Side-chain replacements in a nanobody directed at a Streptomyces HxlR-family regulator

The site considered here, on an HxlR-family transcriptional regulator from Streptomyces, poses a problem of mixed chemistry. Its largely helical surface sets tryptophan and leucine among acidic, basic and small polar residues, so a binder must cover nonpolar groups while compensating the polar ones that it shields from water.

Target sequence: MAKGSTMTRGRARDTEVCGVTAAIAVIDGKWKTALLWLLESGPHRPAELRRRLPGLSEKVLTQALREMAEDGLVHREVYDVLPLKTEYSLTDVGRELSELLGPVSDWGHRRLERLSGDRVAP

Starting nanobody sequence: QVQLVESGGGLVQSGDSLRLSCTASGRISNFLFMGWYRQAPGKRRELVADIMPLGEPYYADSVKGRFTISRDNTKDTVYLQMNSLKPEDTAVYYCNAKLRPFGPGYWGKGTQVTVSS

The two are predicted to dock like this:
Amino acid sequence: MAKGSTMTRGRARDTEVCGVTAAIAVIDGKWKTALLWLLESGPHRPAELRRRLPGLSEKVLTQALREMAEDGLVHREVYDVLPLKTEYSLTDVGRELSELLGPVSDWGHRRLERLSGDRVAP
Amino acid sequence: QVQLVESGGGLVQSGDSLRLSCTASGRISNFLFMGWYRQAPGKRRELVADIMPLGEPYYADSVKGRFTISRDNTKDTVYLQMNSLKPEDTAVYYCNAKLRPFGPGYWGKGTQVTVSS
């Protein structure tokens, strides 16, 4: 039984040992990095996110956005208008993480180029 | 170094159309993310539209149904077709491009669009 009411925790074996592990835990899963990236350009309604990410179901999107909000990465704004309008945007924390993913993306992209160079060109 | 060159701005009347284009030049090609921002006097720069090669375009609410973004990936060129222009669309329009997710962004110098009533 964990005393999680006062602690932020990940599901890694020991998230207090490594900050990198803690950071990866908040973007774990298939869609969260893509969502961070899309939200860099500005607020999006859930339907807009789904249209830009083919294959992303409403159920999976809703769960991912909920988890990202709980982790402090996104902000959910509900406008009191008709029809009801909900938008998601990056928090300052989410934008900071997104910026830090730039060098990681560069490294990953160079890896993809090396793997492509080891195979017959498509 | 990448350079973005916008064109197609100008002075038009309310209800008119304009087509902006932006071409990226340099040794880098196949931008993943291209888009348009605008800045009116005394206001912050705001996203107008963006587009990825395989995904649906994204539009700001203020331009939906009136503006259409498209791109020619073979020329690293993005277009913004602006129909039913309103005086509120008056701004400097800036092209933006990114090579990859989370990568650095590149900006053009901007092109003026002025819509008179």

Residues are numbered sequentially along each chain, not by an antibody scheme. All structures and outcomes come from computational prediction and assessment of the interface, not from measurement. Each design is made from, and compared with, the current lead, initially the starting nanobody.

The first replacement is K98Q in CDR3, where the lysine has no steady target contact. It is predicted to impair binding and is not kept. The variant cannot be placed confidently on the target, so contacts offer no explanation.

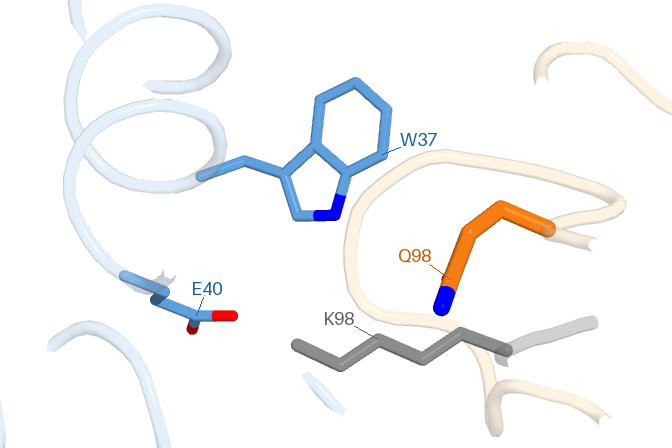
K98Q near target W37 and E40, with the old side chain gray, the new one orange and target residues blue. Dashes in these pictures mark polar contacts in a single prediction; the text follows the consensus of the predictions, so the two can differ.

F33R in CDR1 and M52I in CDR2 replace residues lying against target W37 and R52, respectively. The variant is predicted to bind better and becomes the current lead. R33 still covers target W37 and adds hydrogen bonds to S41 and the backbone of W37 and L38, while I52 spans target W37 and R52. Arginine's combination of a packing stem and a polar tip may suit this patch, although neither replacement is tested alone.

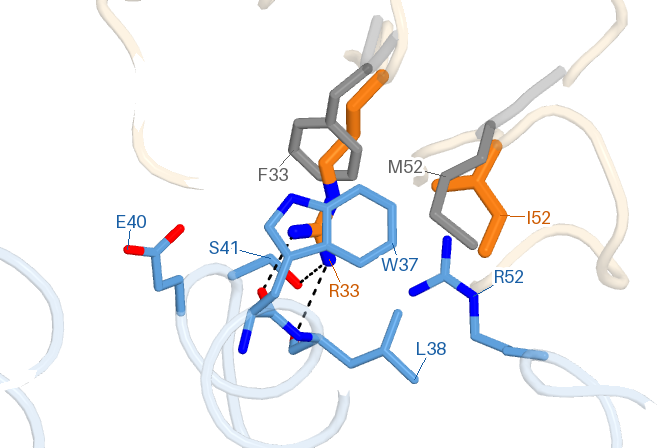
F33R and M52I with target W37, L38, E40, S41 and R52.

K98Q is tried again in this background, where the lysine forms a salt bridge with target E40. The likely result is better binding, and Q98 joins R33 and I52 in the current lead. The glutamine hydrogen-bonds to target W37. A neutral amide may be preferable once R33 supplies positive charge near target E40, an example of how a replacement's value can depend on its neighbors.

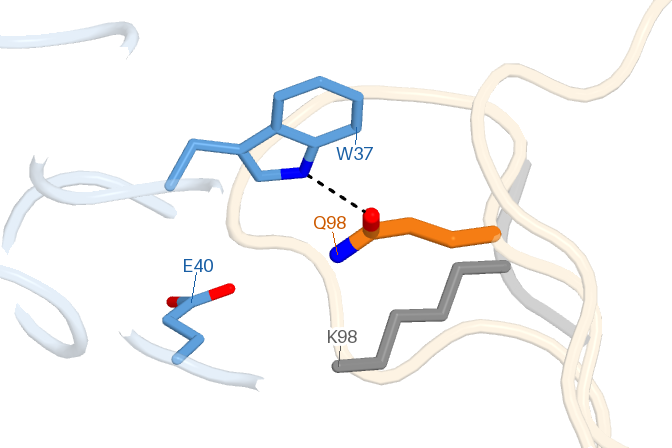
K98Q with target W37 and E40.

D50Y and E56D alter CDR2, where D50 hydrogen-bonds to target S41 and pairs with R52, and E56 engages target R51 and R52. The variant shows poorer predicted binding and is set aside. Y50 rests on target S41, H44 and R52, but the salt bridges to R51 and R52 disappear. The added packing probably does not repay the lost charge pairing.

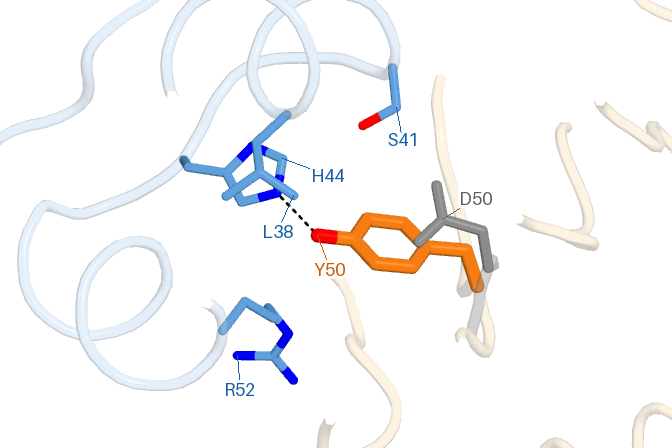
D50Y with target L38, S41, H44 and R52.

P57D and Y58R, also in CDR2, replace a proline that grazes target R52 and a tyrosine that covers target S41 through H44 and R52. Together they weaken predicted binding. D57 finds no steady partner, while R58 hydrogen-bonds to the target's S41 to H44 stretch but sits near its R52. Charge repulsion and loss of the ring's broad contact are plausible causes.

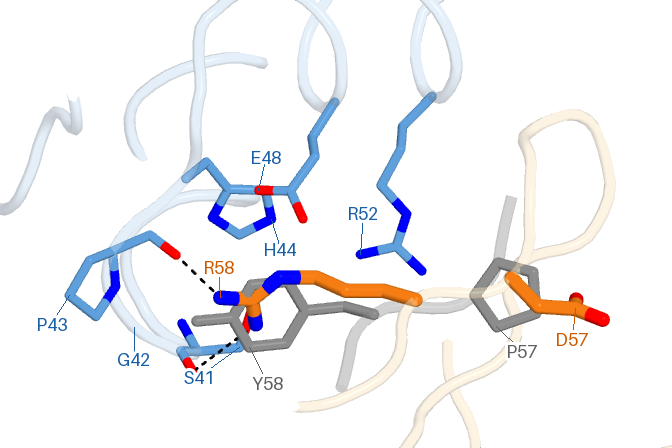
Y58R and P57D with target S41, P43, H44 and R52.

R33F removes an arginine that engages target W37 and E40, and R100P, in CDR3, removes one that pairs with target D106 and touches H109. The variant is predicted to bind far worse. No reliable binding arrangement emerges. Lost charge pairing or a proline constraint on the loop could be responsible.

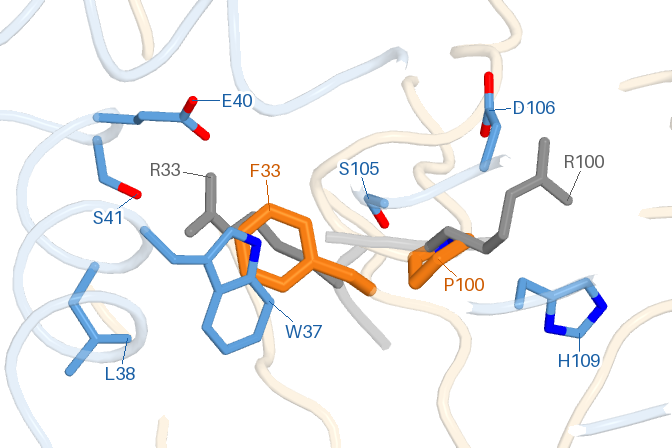
R33F and R100P, laid onto the earlier design's pose, with target W37, E40, D106 and H109.

G55Q adds a side chain to a CDR2 glycine that only brushes target R51 and R52. The expectation is much worse binding. Q55 hydrogen-bonds to the target R52 backbone, but neighboring binder E56 loses its backbone hydrogen bond and salt bridge with target R51. Glycine may permit a loop shape that positions E56.

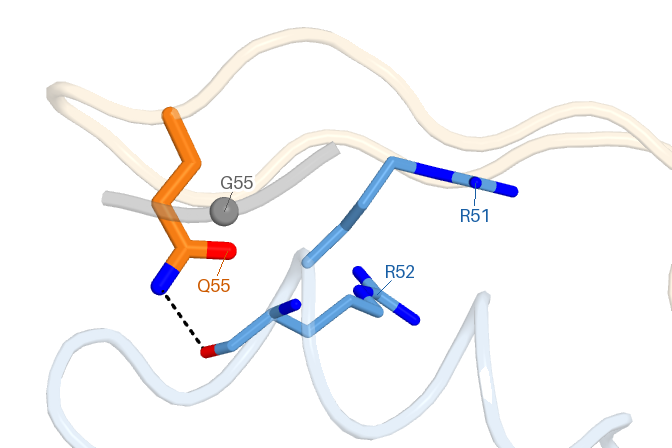
G55Q with target R51 and R52.

L32K in CDR1 and I52E put charges in place of residues that rest on target W37, with I52 also meeting target R52. The variant shows poorer modelled binding. K32 has no lasting contact, E52 scarcely reaches the target, and binder R33 and E56 lose their salt bridges. These charged groups probably cover the tryptophan less well than the hydrocarbon they replace.

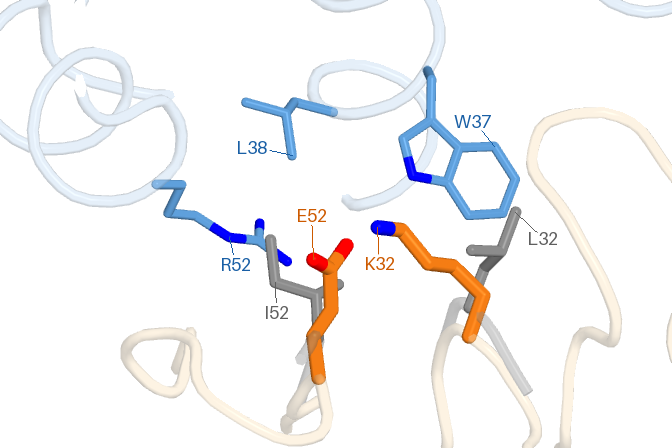
I52E and L32K with target W37, L38 and R52.

G55P returns to the glycine at the edge of target R51 and R52. It impairs computed binding. P55 just reaches target P54, and binder E56 again loses its backbone hydrogen bond to target R51. Since two very different residues disturb the same bond, a need for glycine's backbone freedom is a reasonable inference.

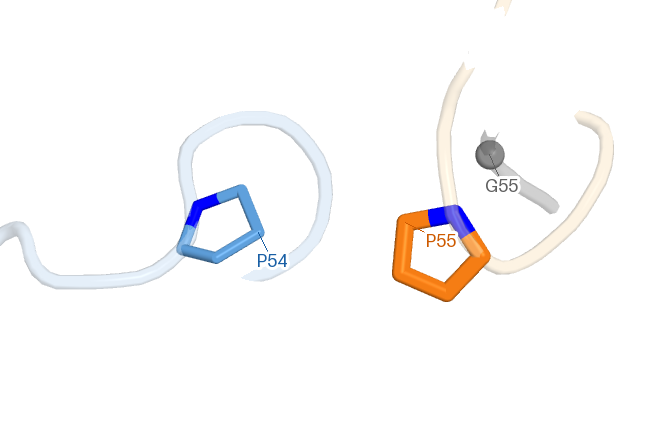
G55P near target P54, with the old binder laid onto the new pose.

Y58N and R100S shorten the tyrosine lying across target S41 through H44 and the arginine on target D106 and H109. The variant is expected to bind far worse. N58 hydrogen-bonds to target H44 and S100 to target D106, but much of the packing is gone, as is the D106 salt bridge. Small polar groups apparently cannot make up for that coverage.

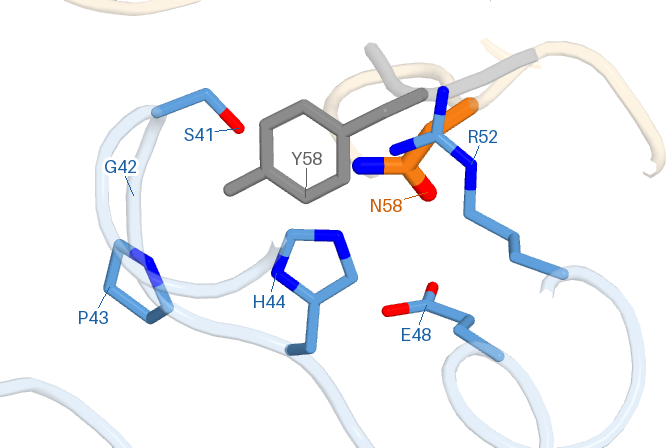
Y58N with target S41, P43, H44 and R52.

L32W and I52W enlarge the two aliphatic residues that meet target W37. The prediction is much weaker binding. Both new rings contact target W37, and W52 also reaches target L38, R52 and L53, yet binder R33 and D50 lose polar contacts. The extra bulk may displace its neighbors, though which ring matters is unresolved.

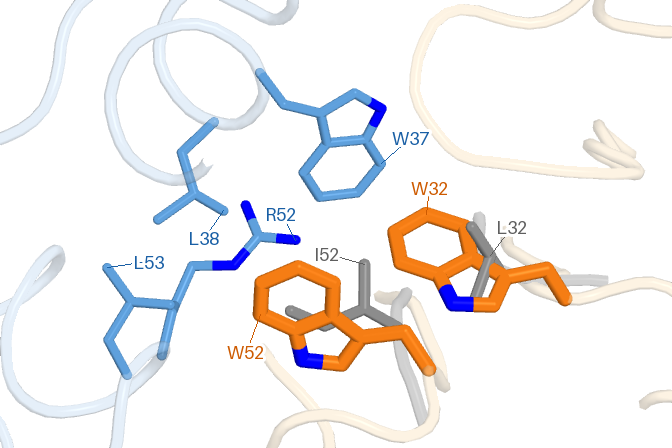
I52W and L32W with target W37, L38, R52 and L53.

G55D and Y58D place acids at the glycine beside target R51 and the tyrosine over target P43 and H44. The variant shows far poorer predicted binding. Its position on the target is uncertain, but the result fits the earlier losses on replacing this glycine or this ring.

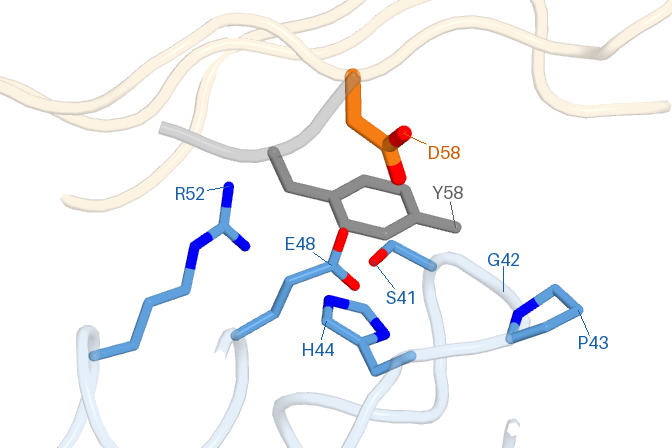
Y58D with target S41, P43, H44, E48 and R52.

P101S changes a CDR3 proline that lies on target W37 and hydrogen-bonds through its backbone to target S105. It leaves predicted binding about the same and is not carried forward. Serine preserves those contacts, which may explain the tolerance, and its extra hydrogen bond to target S105 brings no evident gain.

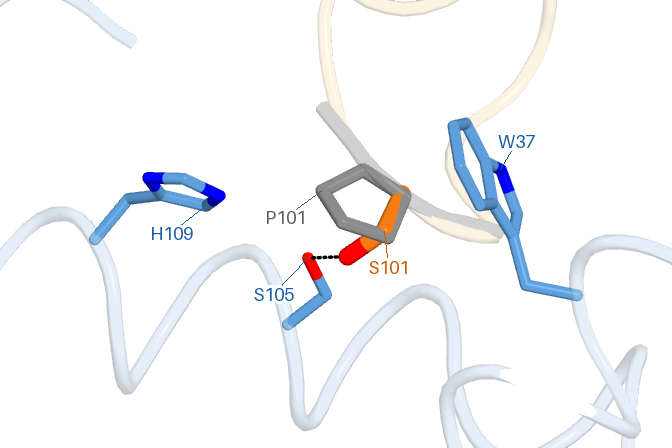
P101S with target W37, S105 and H109.

E56D, now alone, shortens the acid that pairs with target R51 and bonds through its backbone to R51 and R52. The variant is modelled to bind about as well, and the current lead stands. D56 makes the same contacts. This suggests that the earlier loss with D50Y came from the tyrosine or from the combination.

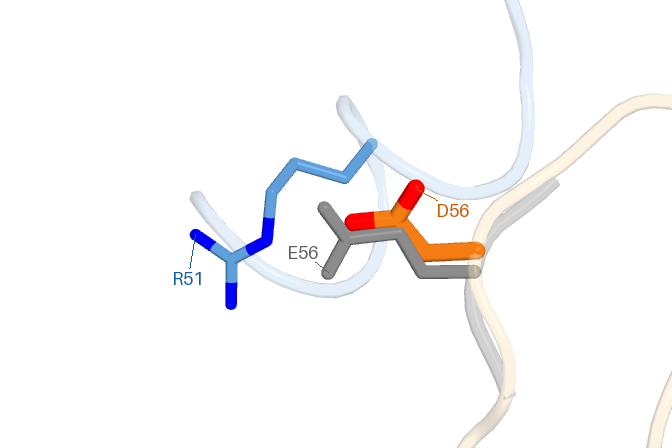
E56D with target R51.

D50Q neutralizes the aspartate that engages target S41 and R52. The likely result is little change in binding, so D50 stays. Q50 hydrogen-bonds to both target residues, and a modestly sized polar group thus seems able to stand in for the salt bridge.

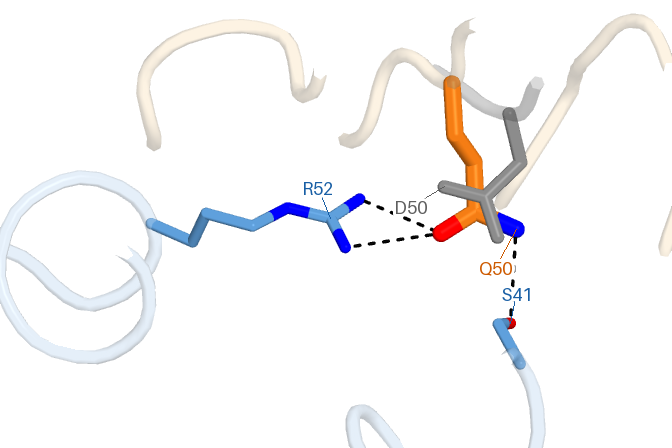
D50Q with target S41 and R52.

L54F and Y58R replace a CDR2 leucine in marginal contact with target P54 and the tyrosine covering target S41 through H44. The variant shows far poorer computed binding. F54 settles on target P54 and R58 gains a salt bridge to target E48, but binder L47 and D50 lose contacts with target S41. As before, arginine may be an inadequate substitute for the ring, although F54 could contribute.

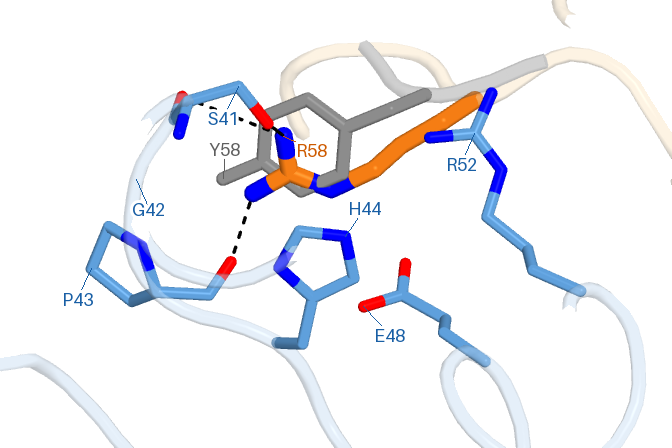
Y58R with target S41, P43, H44, E48 and R52.

G55M and P101L alter the glycine near target R51 and the proline on target W37 and S105. The pair greatly impairs predicted binding. L101 still touches target W37 but lacks the backbone bond to S105, and binder E56 disengages from target R51. The latter echoes the single replacements of G55, which may therefore explain part of the loss.

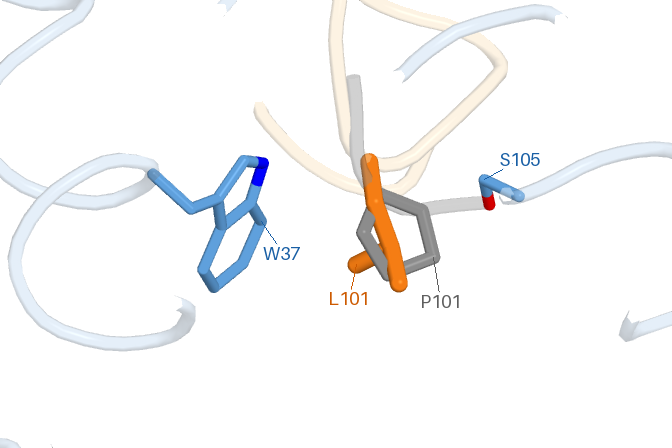
P101L with target W37 and S105.

L32Y and R100Y replace the leucine on target W37 and the arginine on target D106 and H109. The variant is predicted to bind better and becomes the current lead. Y32 stays on target W37, while Y100 lies along target S105, D106 and H109 and hydrogen-bonds to D106. Broader aromatic contact may be the reason, with neither replacement isolated. The R33 salt bridge to target E40 and the D50 hydrogen bond to target S41 are lost here too, so their absence alone is unlikely to explain earlier setbacks.

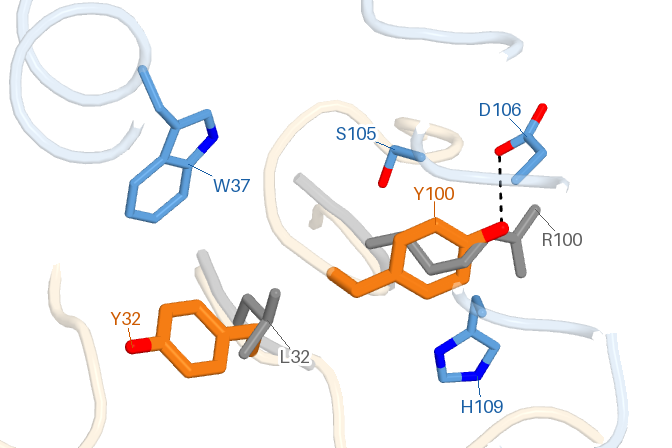
R100Y and L32Y with target W37, S105, D106 and H109.

Y59K changes a CDR2 tyrosine that skims target E48, and F102N a CDR3 phenylalanine seated among target T33, L36, W37, E40, S98 and L101. The expectation is far worse binding, and the pair is dropped. No dependable complex is predicted. Removing a ring from this partly nonpolar surface is the more plausible cause, though Y59K cannot be excluded.

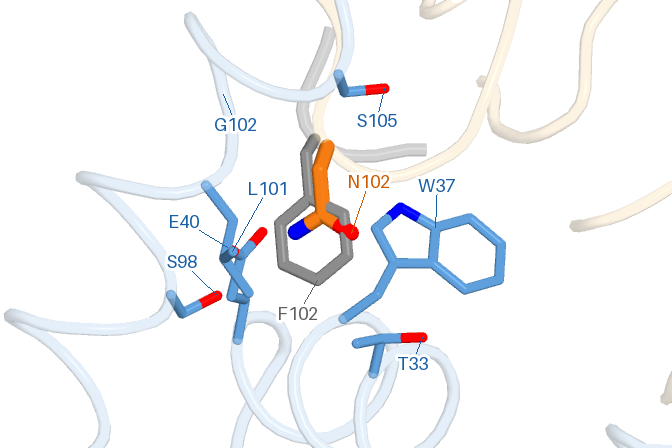
F102N with target T33, W37, E40, S98 and L101.

The best design overall carries L32Y, F33R, M52I, K98Q and R100Y. Its interface is modelled with confidence, and it is predicted to bind far better than the starting nanobody.

Final sequence: QVQLVESGGGLVQSGDSLRLSCTASGRISNFYRMGWYRQAPGKRRELVADIIPLGEPYYADSVKGRFTISRDNTKDTVYLQMNSLKPEDTAVYYCNAQLYPFGPGYWGKGTQVTVSS

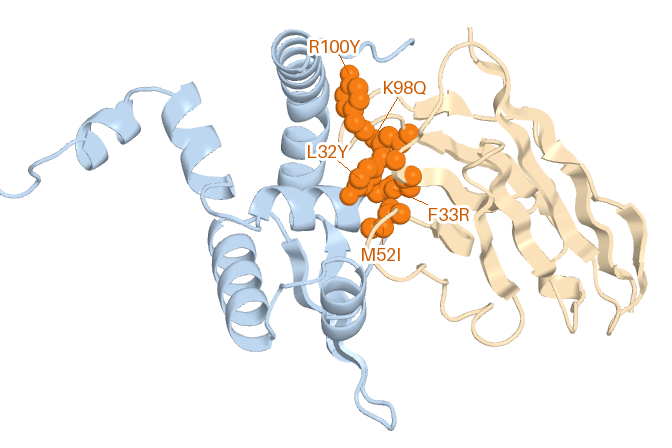
The final complex, with the target pale blue, the binder pale orange and side chains that differ from the start as orange spheres.

The predictions favor a binder that surrounds target W37. That means tyrosine or leucine at binder position 32, a medium-sized hydrophobic residue at 52, proline or serine at 101 and probably the ring of F102, with R33 and Q98 adding hydrogen bonds. Glutamine at 98 is favored only after R33 and I52 are present. At 100, a large side chain able to reach target H109 and bond to D106 appears suitable, with tyrosine in the best combination.

In CDR2, the predictions favor a compact acid or amide at 50 facing target R52, either acid at 56 facing target R51, glycine at 55 and tyrosine at 58 across target P43 and H44. They argue against replacing G55 and, on the evidence of paired replacements, against charges or tryptophans at both 32 and 52, tyrosine at 50, arginine at 58, and small polar residues at 58, 100 or 102. New contacts generally bring no predicted benefit when they cost the established packing or the backbone bond to target R51.